Nanobody variants against adenosylcobinamide kinase

The target was adenosylcobinamide kinase from Silvanigrellales: MENNQSIIALLLGGAHSGKSQFAENCAAHWHSVAYYATGGQIENSPEWENRILRHKERRPSHWLTIEYPMEIEDVATICKQENPEILIIDCLTLWMGWKLSKYFHSYSQIQLLKHLETESIHLLKEVQNINLPVLVVSNEVGEGVVPSSDSGRLFREAMGYINQLFAEAAKLISFSIASQNLLLKNSNMKMQNGFSPLGIINAEYIFSELNFK

The starting nanobody, numbered sequentially along its chain, was: QVQLVESGGGLVQPGGSLRLSCVASGFGDPDLTRFAMGWFRQAPGKEREGLSLIMADRGGETSYSDSVKGRFTISRDNAKNTVYLQMNSLKPEDTAVYYCVAQLFFLGEFYDYWGQGTQVTVSS

Modelled complex:
Amino acid sequence: MENNQSIIALLLGGAHSGKSQFAENCAAHWHSVAYYATGGQIENSPEWENRILRHKERRPSHWLTIEYPMEIEDVATICKQENPEILIIDCLTLWMGWKLSKYFHSYSQIQLLKHLETESIHLLKEVQNINLPVLVVSNEVGEGVVPSSDSGRLFREAMGYINQLFAEAAKLISFSIASQNLLLKNSNMKMQNGFSPLGIINAEYIFSELNFK
Amino acid sequence: QVQLVESGGGLVQPGGSLRLSCVASGFGDPDLTRFAMGWFRQAPGKEREGLSLIMADRGGETSYSDSVKGRFTISRDNAKNTVYLQMNSLKPEDTAVYYCVAQLFFLGEFYDYWGQGTQVTVSS
């Protein structure tokens, strides 16, 4: 890593697509893993609490877990101190929900979107400066019923922005659907007339691509 | 059906105080800590202005706009499914319709719910 920047794999999918399990399966190929859980208490419901418990029960106990409300700067500091081999950010979706709620009343709707875009750029910059392989989990949004609320529509727009921002920076992009993982991008593959190959991949593929130096 | 009903508005002299209440119903589960709760206001001919928020998390972190910081206090009584806005040192420019808002993040979607509003008039 000559330019002292992180290598990013962006793992996209919908709700219950298997994307978090895929990220965990990928990271299990490394010994020392840091896991940034962005989804603290923002979805404060019995269903959400059960989902959090089930996720924690699946993770290896030796992983370094860093949770909301810790900011990305704190994550960077901890990674520098503990020297993990890889960082998982699970997920941009919950991170955006957190930031939207945090700033909801501070800005007009237009100003809030612009502020969230600025926060997203800052997040990417901090992630890049950690100088690690990074698995970034996020939702692909825009499927299903369009939200009737102003906040719901703004959230989808902000998610579209951050997903494109991270996608441009990522070496690898995958899309999970029904626990199948489709490769959307590998920056090491040759582009020919705007074409790149697609295929079903597994956790070993991601490990090989991020671990190859 | 989520409903938010504001009360406590009215006419008050400059320098006075009012306490607004927002009673929430129709959630199926009365735990307001699942929601980020906030207050907005809108004066005639102006854009809706955000005033204060209390976060959904267990700690209930609060925040305030600069226009009301130090004068207004948001609080929550989960047992009564009620959010309050204590407004002190009121000024004529605080005259507006005040709205309660509830925000929910659920299954990858963000929802907000608004009350009908309550009028506050600050006049001598």

All structures and binding effects here were computed, and only experiments could confirm them.

1. The first candidate, F to N at position 110 in CDR3, came out behind the starting design, our initial reference, in the prediction. A small polar amide replaced an aromatic ring, but neither design could be placed reliably on the target, so contacts offered no explanation.

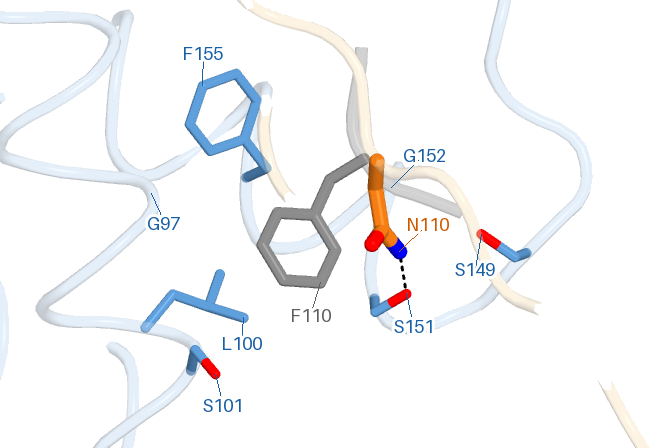
F to N at position 110, with the old side chain gray, the new one orange, and target residues including G97, L100 and F155 blue. Only one of the repeated predictions is pictured each time, with dashes for its possible hydrogen bonds; the description keeps to bonds found in a majority of the models.

2. With F to L at position 110, predicted affinity was also lower. The binding mode remained uncertain, although the result hinted that hydrophobicity alone could not substitute for the ring.

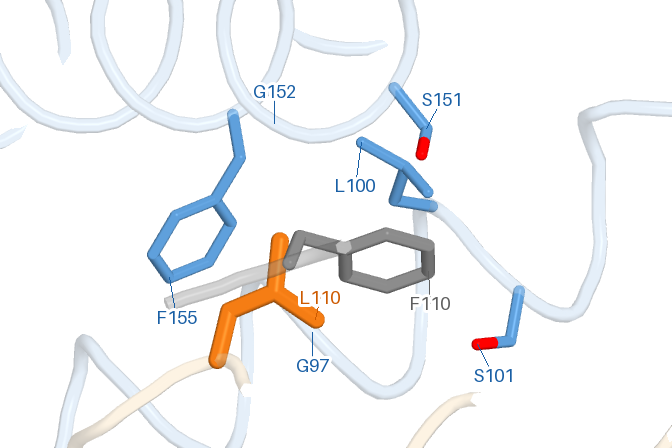
F to L at position 110, beside target G97, L100, S151 and F155.

3. Mutating T to E at position 33 in CDR1 left predicted binding about the same. The glutamate found no consistent partner on the target, and the reference had no dependable geometry for comparison. Threonine stayed.

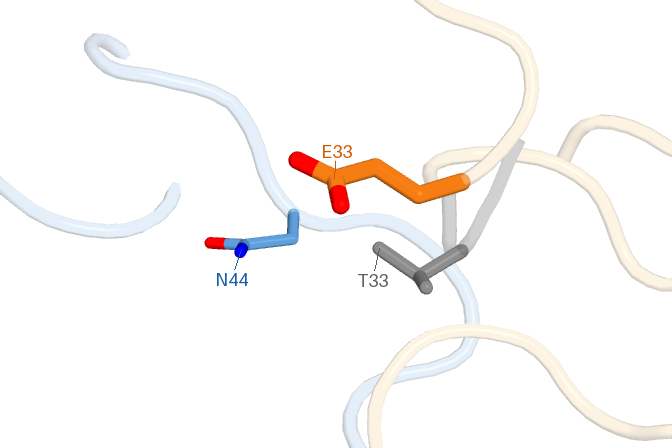
T to E at position 33, with target N44.

4. F to E at position 110 was predicted to impair binding. Again the complex was too uncertain to interpret, but a negative charge had now joined the amide and the aliphatic chain in trailing phenylalanine.

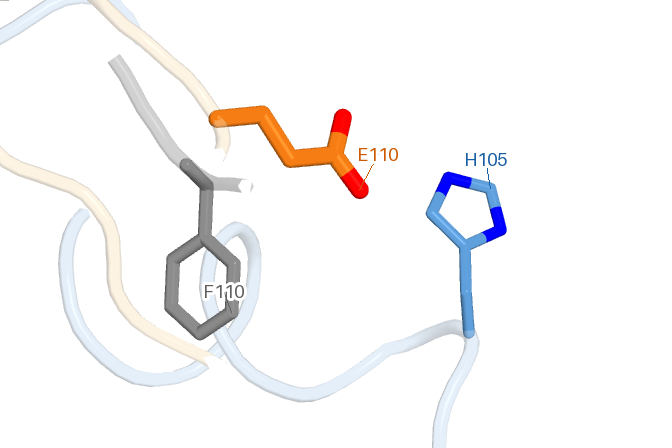
F to E at position 110 near target H105, with the old binder superimposed on the candidate's pose.

5. F to L at position 105 in CDR3 came out far ahead in the prediction and became the reference. The nanobody now adopted a well-defined pose, with its L105 against target L94 and F155. The smaller leucine may have fitted a hydrophobic patch that could not comfortably accommodate a rigid ring.

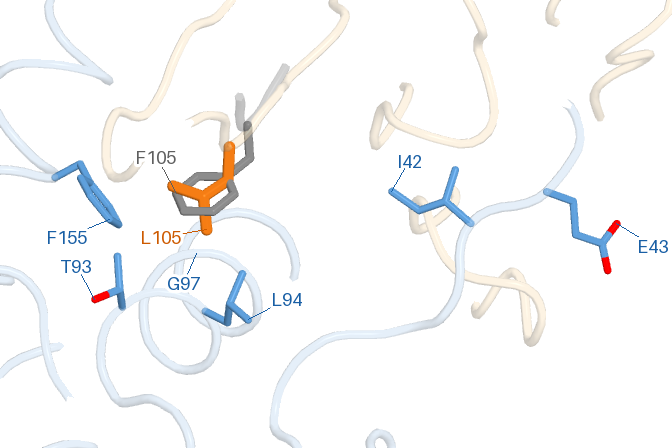
F to L at position 105, among target T93, L94, G97 and F155.

6. Changing G to S at position 108 in CDR3 made no appreciable difference to predicted affinity. Glycine had only grazed target T93, N139, V141 and F155, whereas serine rested against N139 and hydrogen-bonded to it. Binder L107, however, lost contact with target A15 and H16, perhaps cancelling the gain. Glycine was retained.

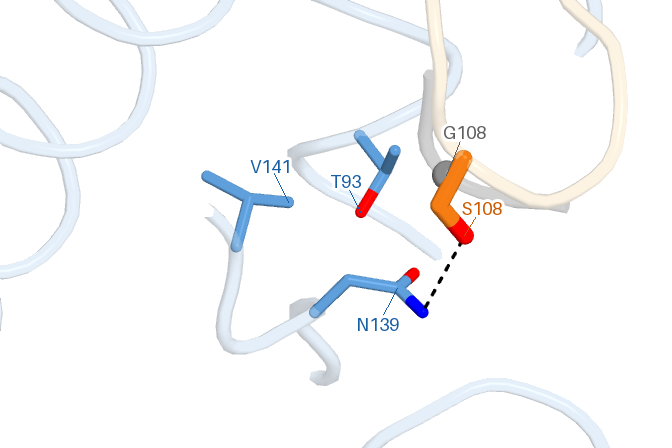
G to S at position 108, with target T93, N139 and V141.

7. The candidate with M to E at position 55 in CDR2 was less likely to bind, by the model. Methionine had lain against target W98 and S101. Glutamate instead hydrogen-bonded to target Y68, while binder R34 lost its packing with target I42. The polar bond probably could not repay the lost nonpolar contact and the cost of desolvating a carboxylate.

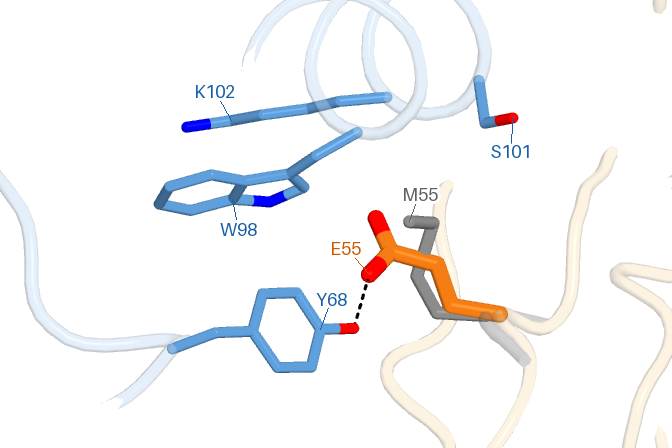
M to E at position 55, beside target Y68, W98, S101 and K102.

8. Predicted affinity was far lower after F to K at position 110. In the current reference, the ring nestled among target G97, L100, S151 and F155; with lysine, the nanobody no longer had a reliable placement. A charge presumably suited this largely nonpolar site poorly.

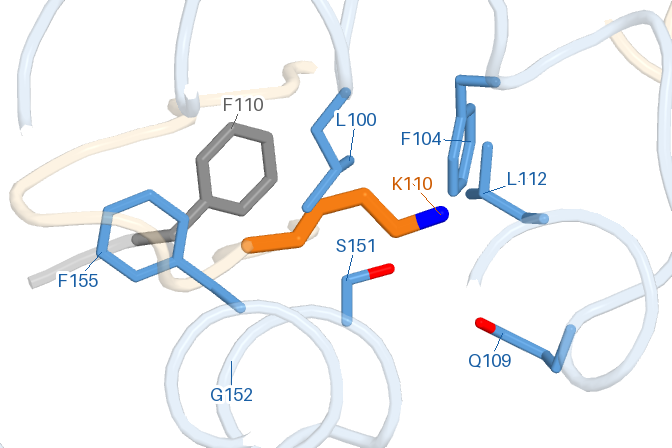
F to K at position 110, overlaid on the reference pose near target L100, F104 and F155.

9. F to R at position 110 likewise fell far behind in the prediction. The defined pose disappeared again, suggesting that arginine's flat but charged guanidinium could not reproduce the phenyl ring's packing. The reference kept F110.

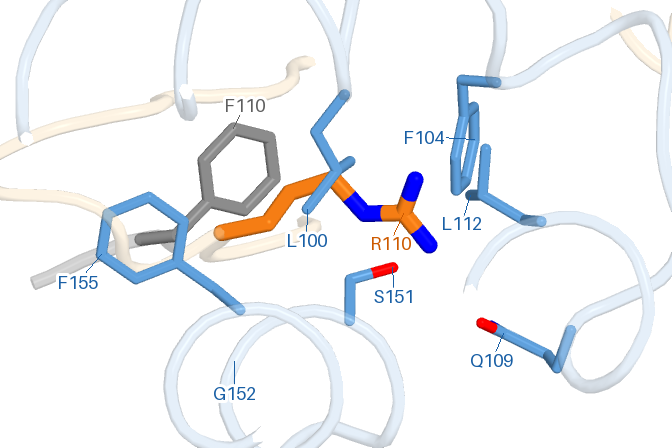
R in place of F at position 110, overlaid on the reference pose near target L100, S151 and F155.

10. L to V at position 105 was predicted to improve binding and was carried forward. Valine preserved the contacts with target L94 and F155, and the backbone of binder A56 gained a hydrogen bond to target Y68. The progression from phenylalanine through leucine to valine suggested that a compact hydrophobe let the surrounding interface settle more favorably.

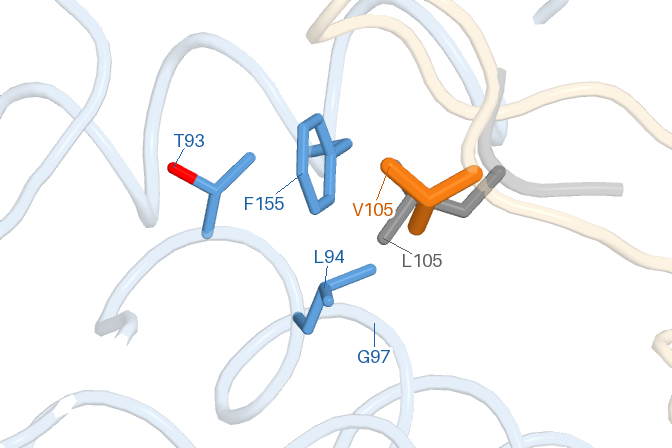
L to V at position 105, with target T93, L94, G97 and F155.

11. D to T at position 29 in CDR1 came out level with the reference in the prediction and was not kept. Neither residue engaged the target persistently, which probably explained why removing the charge mattered so little.

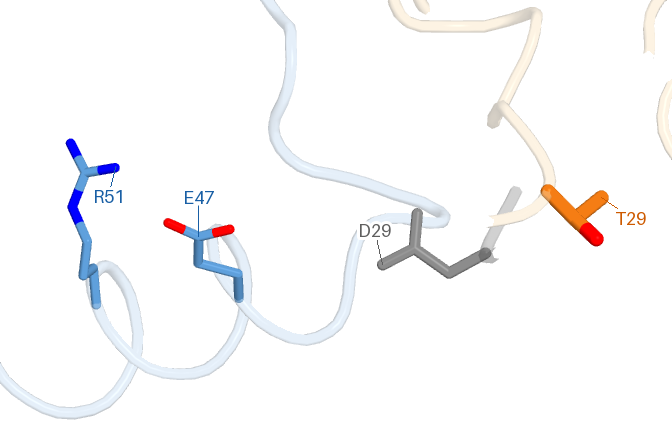
D to T at position 29, shown with target E47 and R51.

12. Q to L at position 103 in CDR3 gave higher predicted affinity and a new reference. Glutamine had hydrogen-bonded to target S101 and leaned on target F104; leucine gave up the bond and packed against both. Binder V105 also reached target G97, binder F110 met target F104, and binder D112 hydrogen-bonded to target S149. A nonpolar side chain seemed to help the whole loop fit.

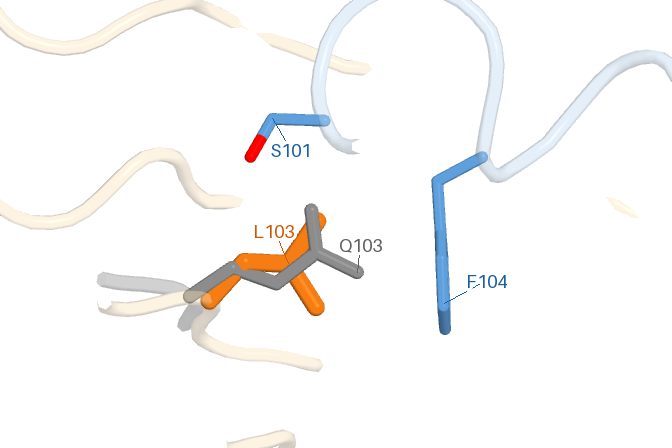
Q to L at position 103, beside target S101 and F104.

13. By the model, F to L at position 35 in CDR1 made binding more likely, and this candidate became the reference. Phenylalanine had lacked a lasting target contact, but leucine sat against target G97 and W98 in a shifted pose. Binder D31 gained packing and a hydrogen bond with target H16, and the backbone of binder L32 bonded to target R51. In exchange, binder V105 left target G97 and F155, and binder D112 lost its bond to target S149. The benefit may therefore have included the repositioning as well as leucine's own contacts.

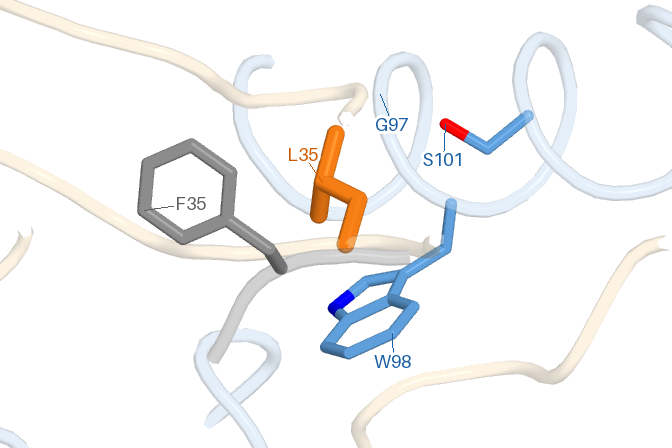
F to L at position 35 near target G97, W98 and S101, with the old binder superimposed on the candidate's pose.

14. Predicted binding was essentially unchanged by A to Y at position 56 in CDR2. Alanine had touched target I42 and W98, while tyrosine kept only I42. Binder R34 lost its packing with I42 but formed a salt bridge with target E47, as binder R58 did with target E67. These exchanges apparently balanced, and alanine remained.

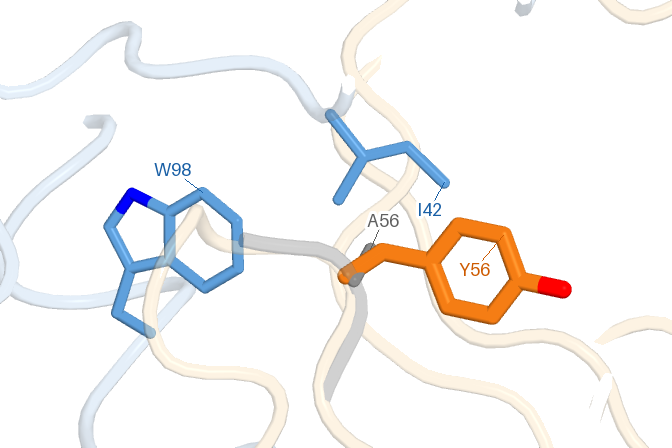
A to Y at position 56, with target I42 and W98.

15. T to I at position 33 neither raised nor lowered predicted affinity appreciably. Isoleucine retained threonine's contact with target L94 and extended to target R51. Binder D112 recovered its hydrogen bond to target S149, but binder A56 parted from target W98, possibly offsetting the additions. The reference stood.

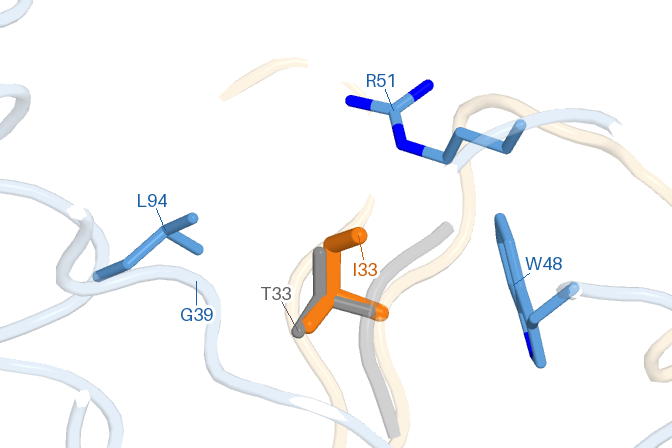
T to I at position 33, among target G39, W48, R51 and L94.

16. With D to S at position 31 in CDR1, the nanobody was about as likely to bind, by the model. Serine lost aspartate's packing against target H16 but still hydrogen-bonded to it, suggesting that the negative charge was dispensable. The mutation was not adopted.

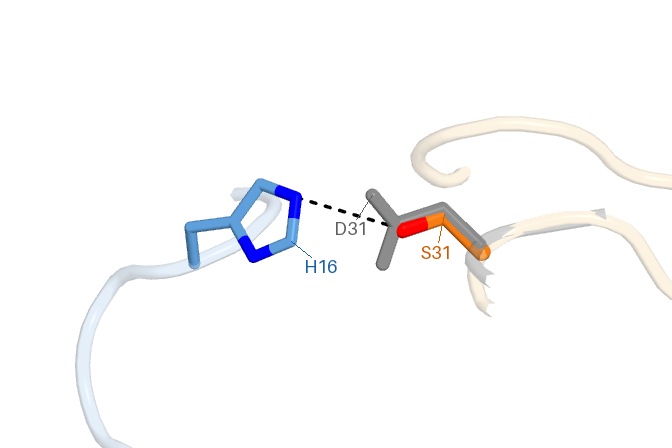
D to S at position 31, beside target H16.

17. A to W at position 56 roughly matched the reference in the prediction and was set aside. Like tyrosine, tryptophan contacted target I42 but not W98. Binder R34 lost contact with I42, and binder R58 lost packing and a hydrogen bond with target Q41. The contacts did not explain why these losses carried no clear penalty.

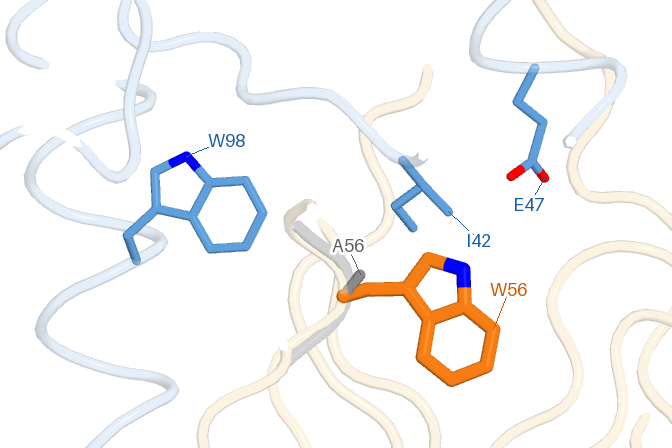
A to W at position 56, with target I42, E47 and W98.

The best design overall was candidate 13, carrying F to L at position 35, Q to L at position 103 and F to V at position 105. It came out far ahead of the start in the prediction, with a confidently modelled interface.

Its sequence was: QVQLVESGGGLVQPGGSLRLSCVASGFGDPDLTRLAMGWFRQAPGKEREGLSLIMADRGGETSYSDSVKGRFTISRDNAKNTVYLQMNSLKPEDTAVYYCVALLVFLGEFYDYWGQGTQVTVSS

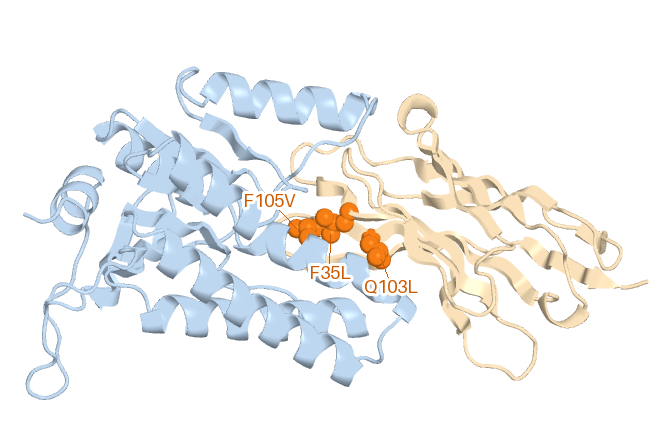
The final complex, with the target pale blue, the nanobody pale orange, and side chains that differ from the start as orange spheres.

Taken together, the predictions favored well-fitted nonpolar side chains over the target's helical surface from L94 to H105 and the neighboring F155. On the binder, that meant a compact valine at 105 against target L94, leucine at 35 against target G97 and W98, and leucine at 103 against target S101 and F104. Phenylalanine at 110 outperformed every replacement tried, and methionine at 55 was preferred to glutamate beside target W98.

Framework residues F40 and W114, together with CDR2 L53, also covered target F104. Salt bridges joined binder E61, R76 and E109 to target K102, E43 and R156, respectively, although none of these supporting positions was tested by mutation.

The predictions argued against phenylalanine at binder positions 35 and 105, glutamate at 55, and loss of the ring at 110, particularly to a charged residue. Aromatic bulk at 56 and the substitutions tried at 29, 31, 33 and 108 brought no clear gain. In the model, this target rewarded aliphatic side chains of suitable size at the center of the interface more than added contacts around it.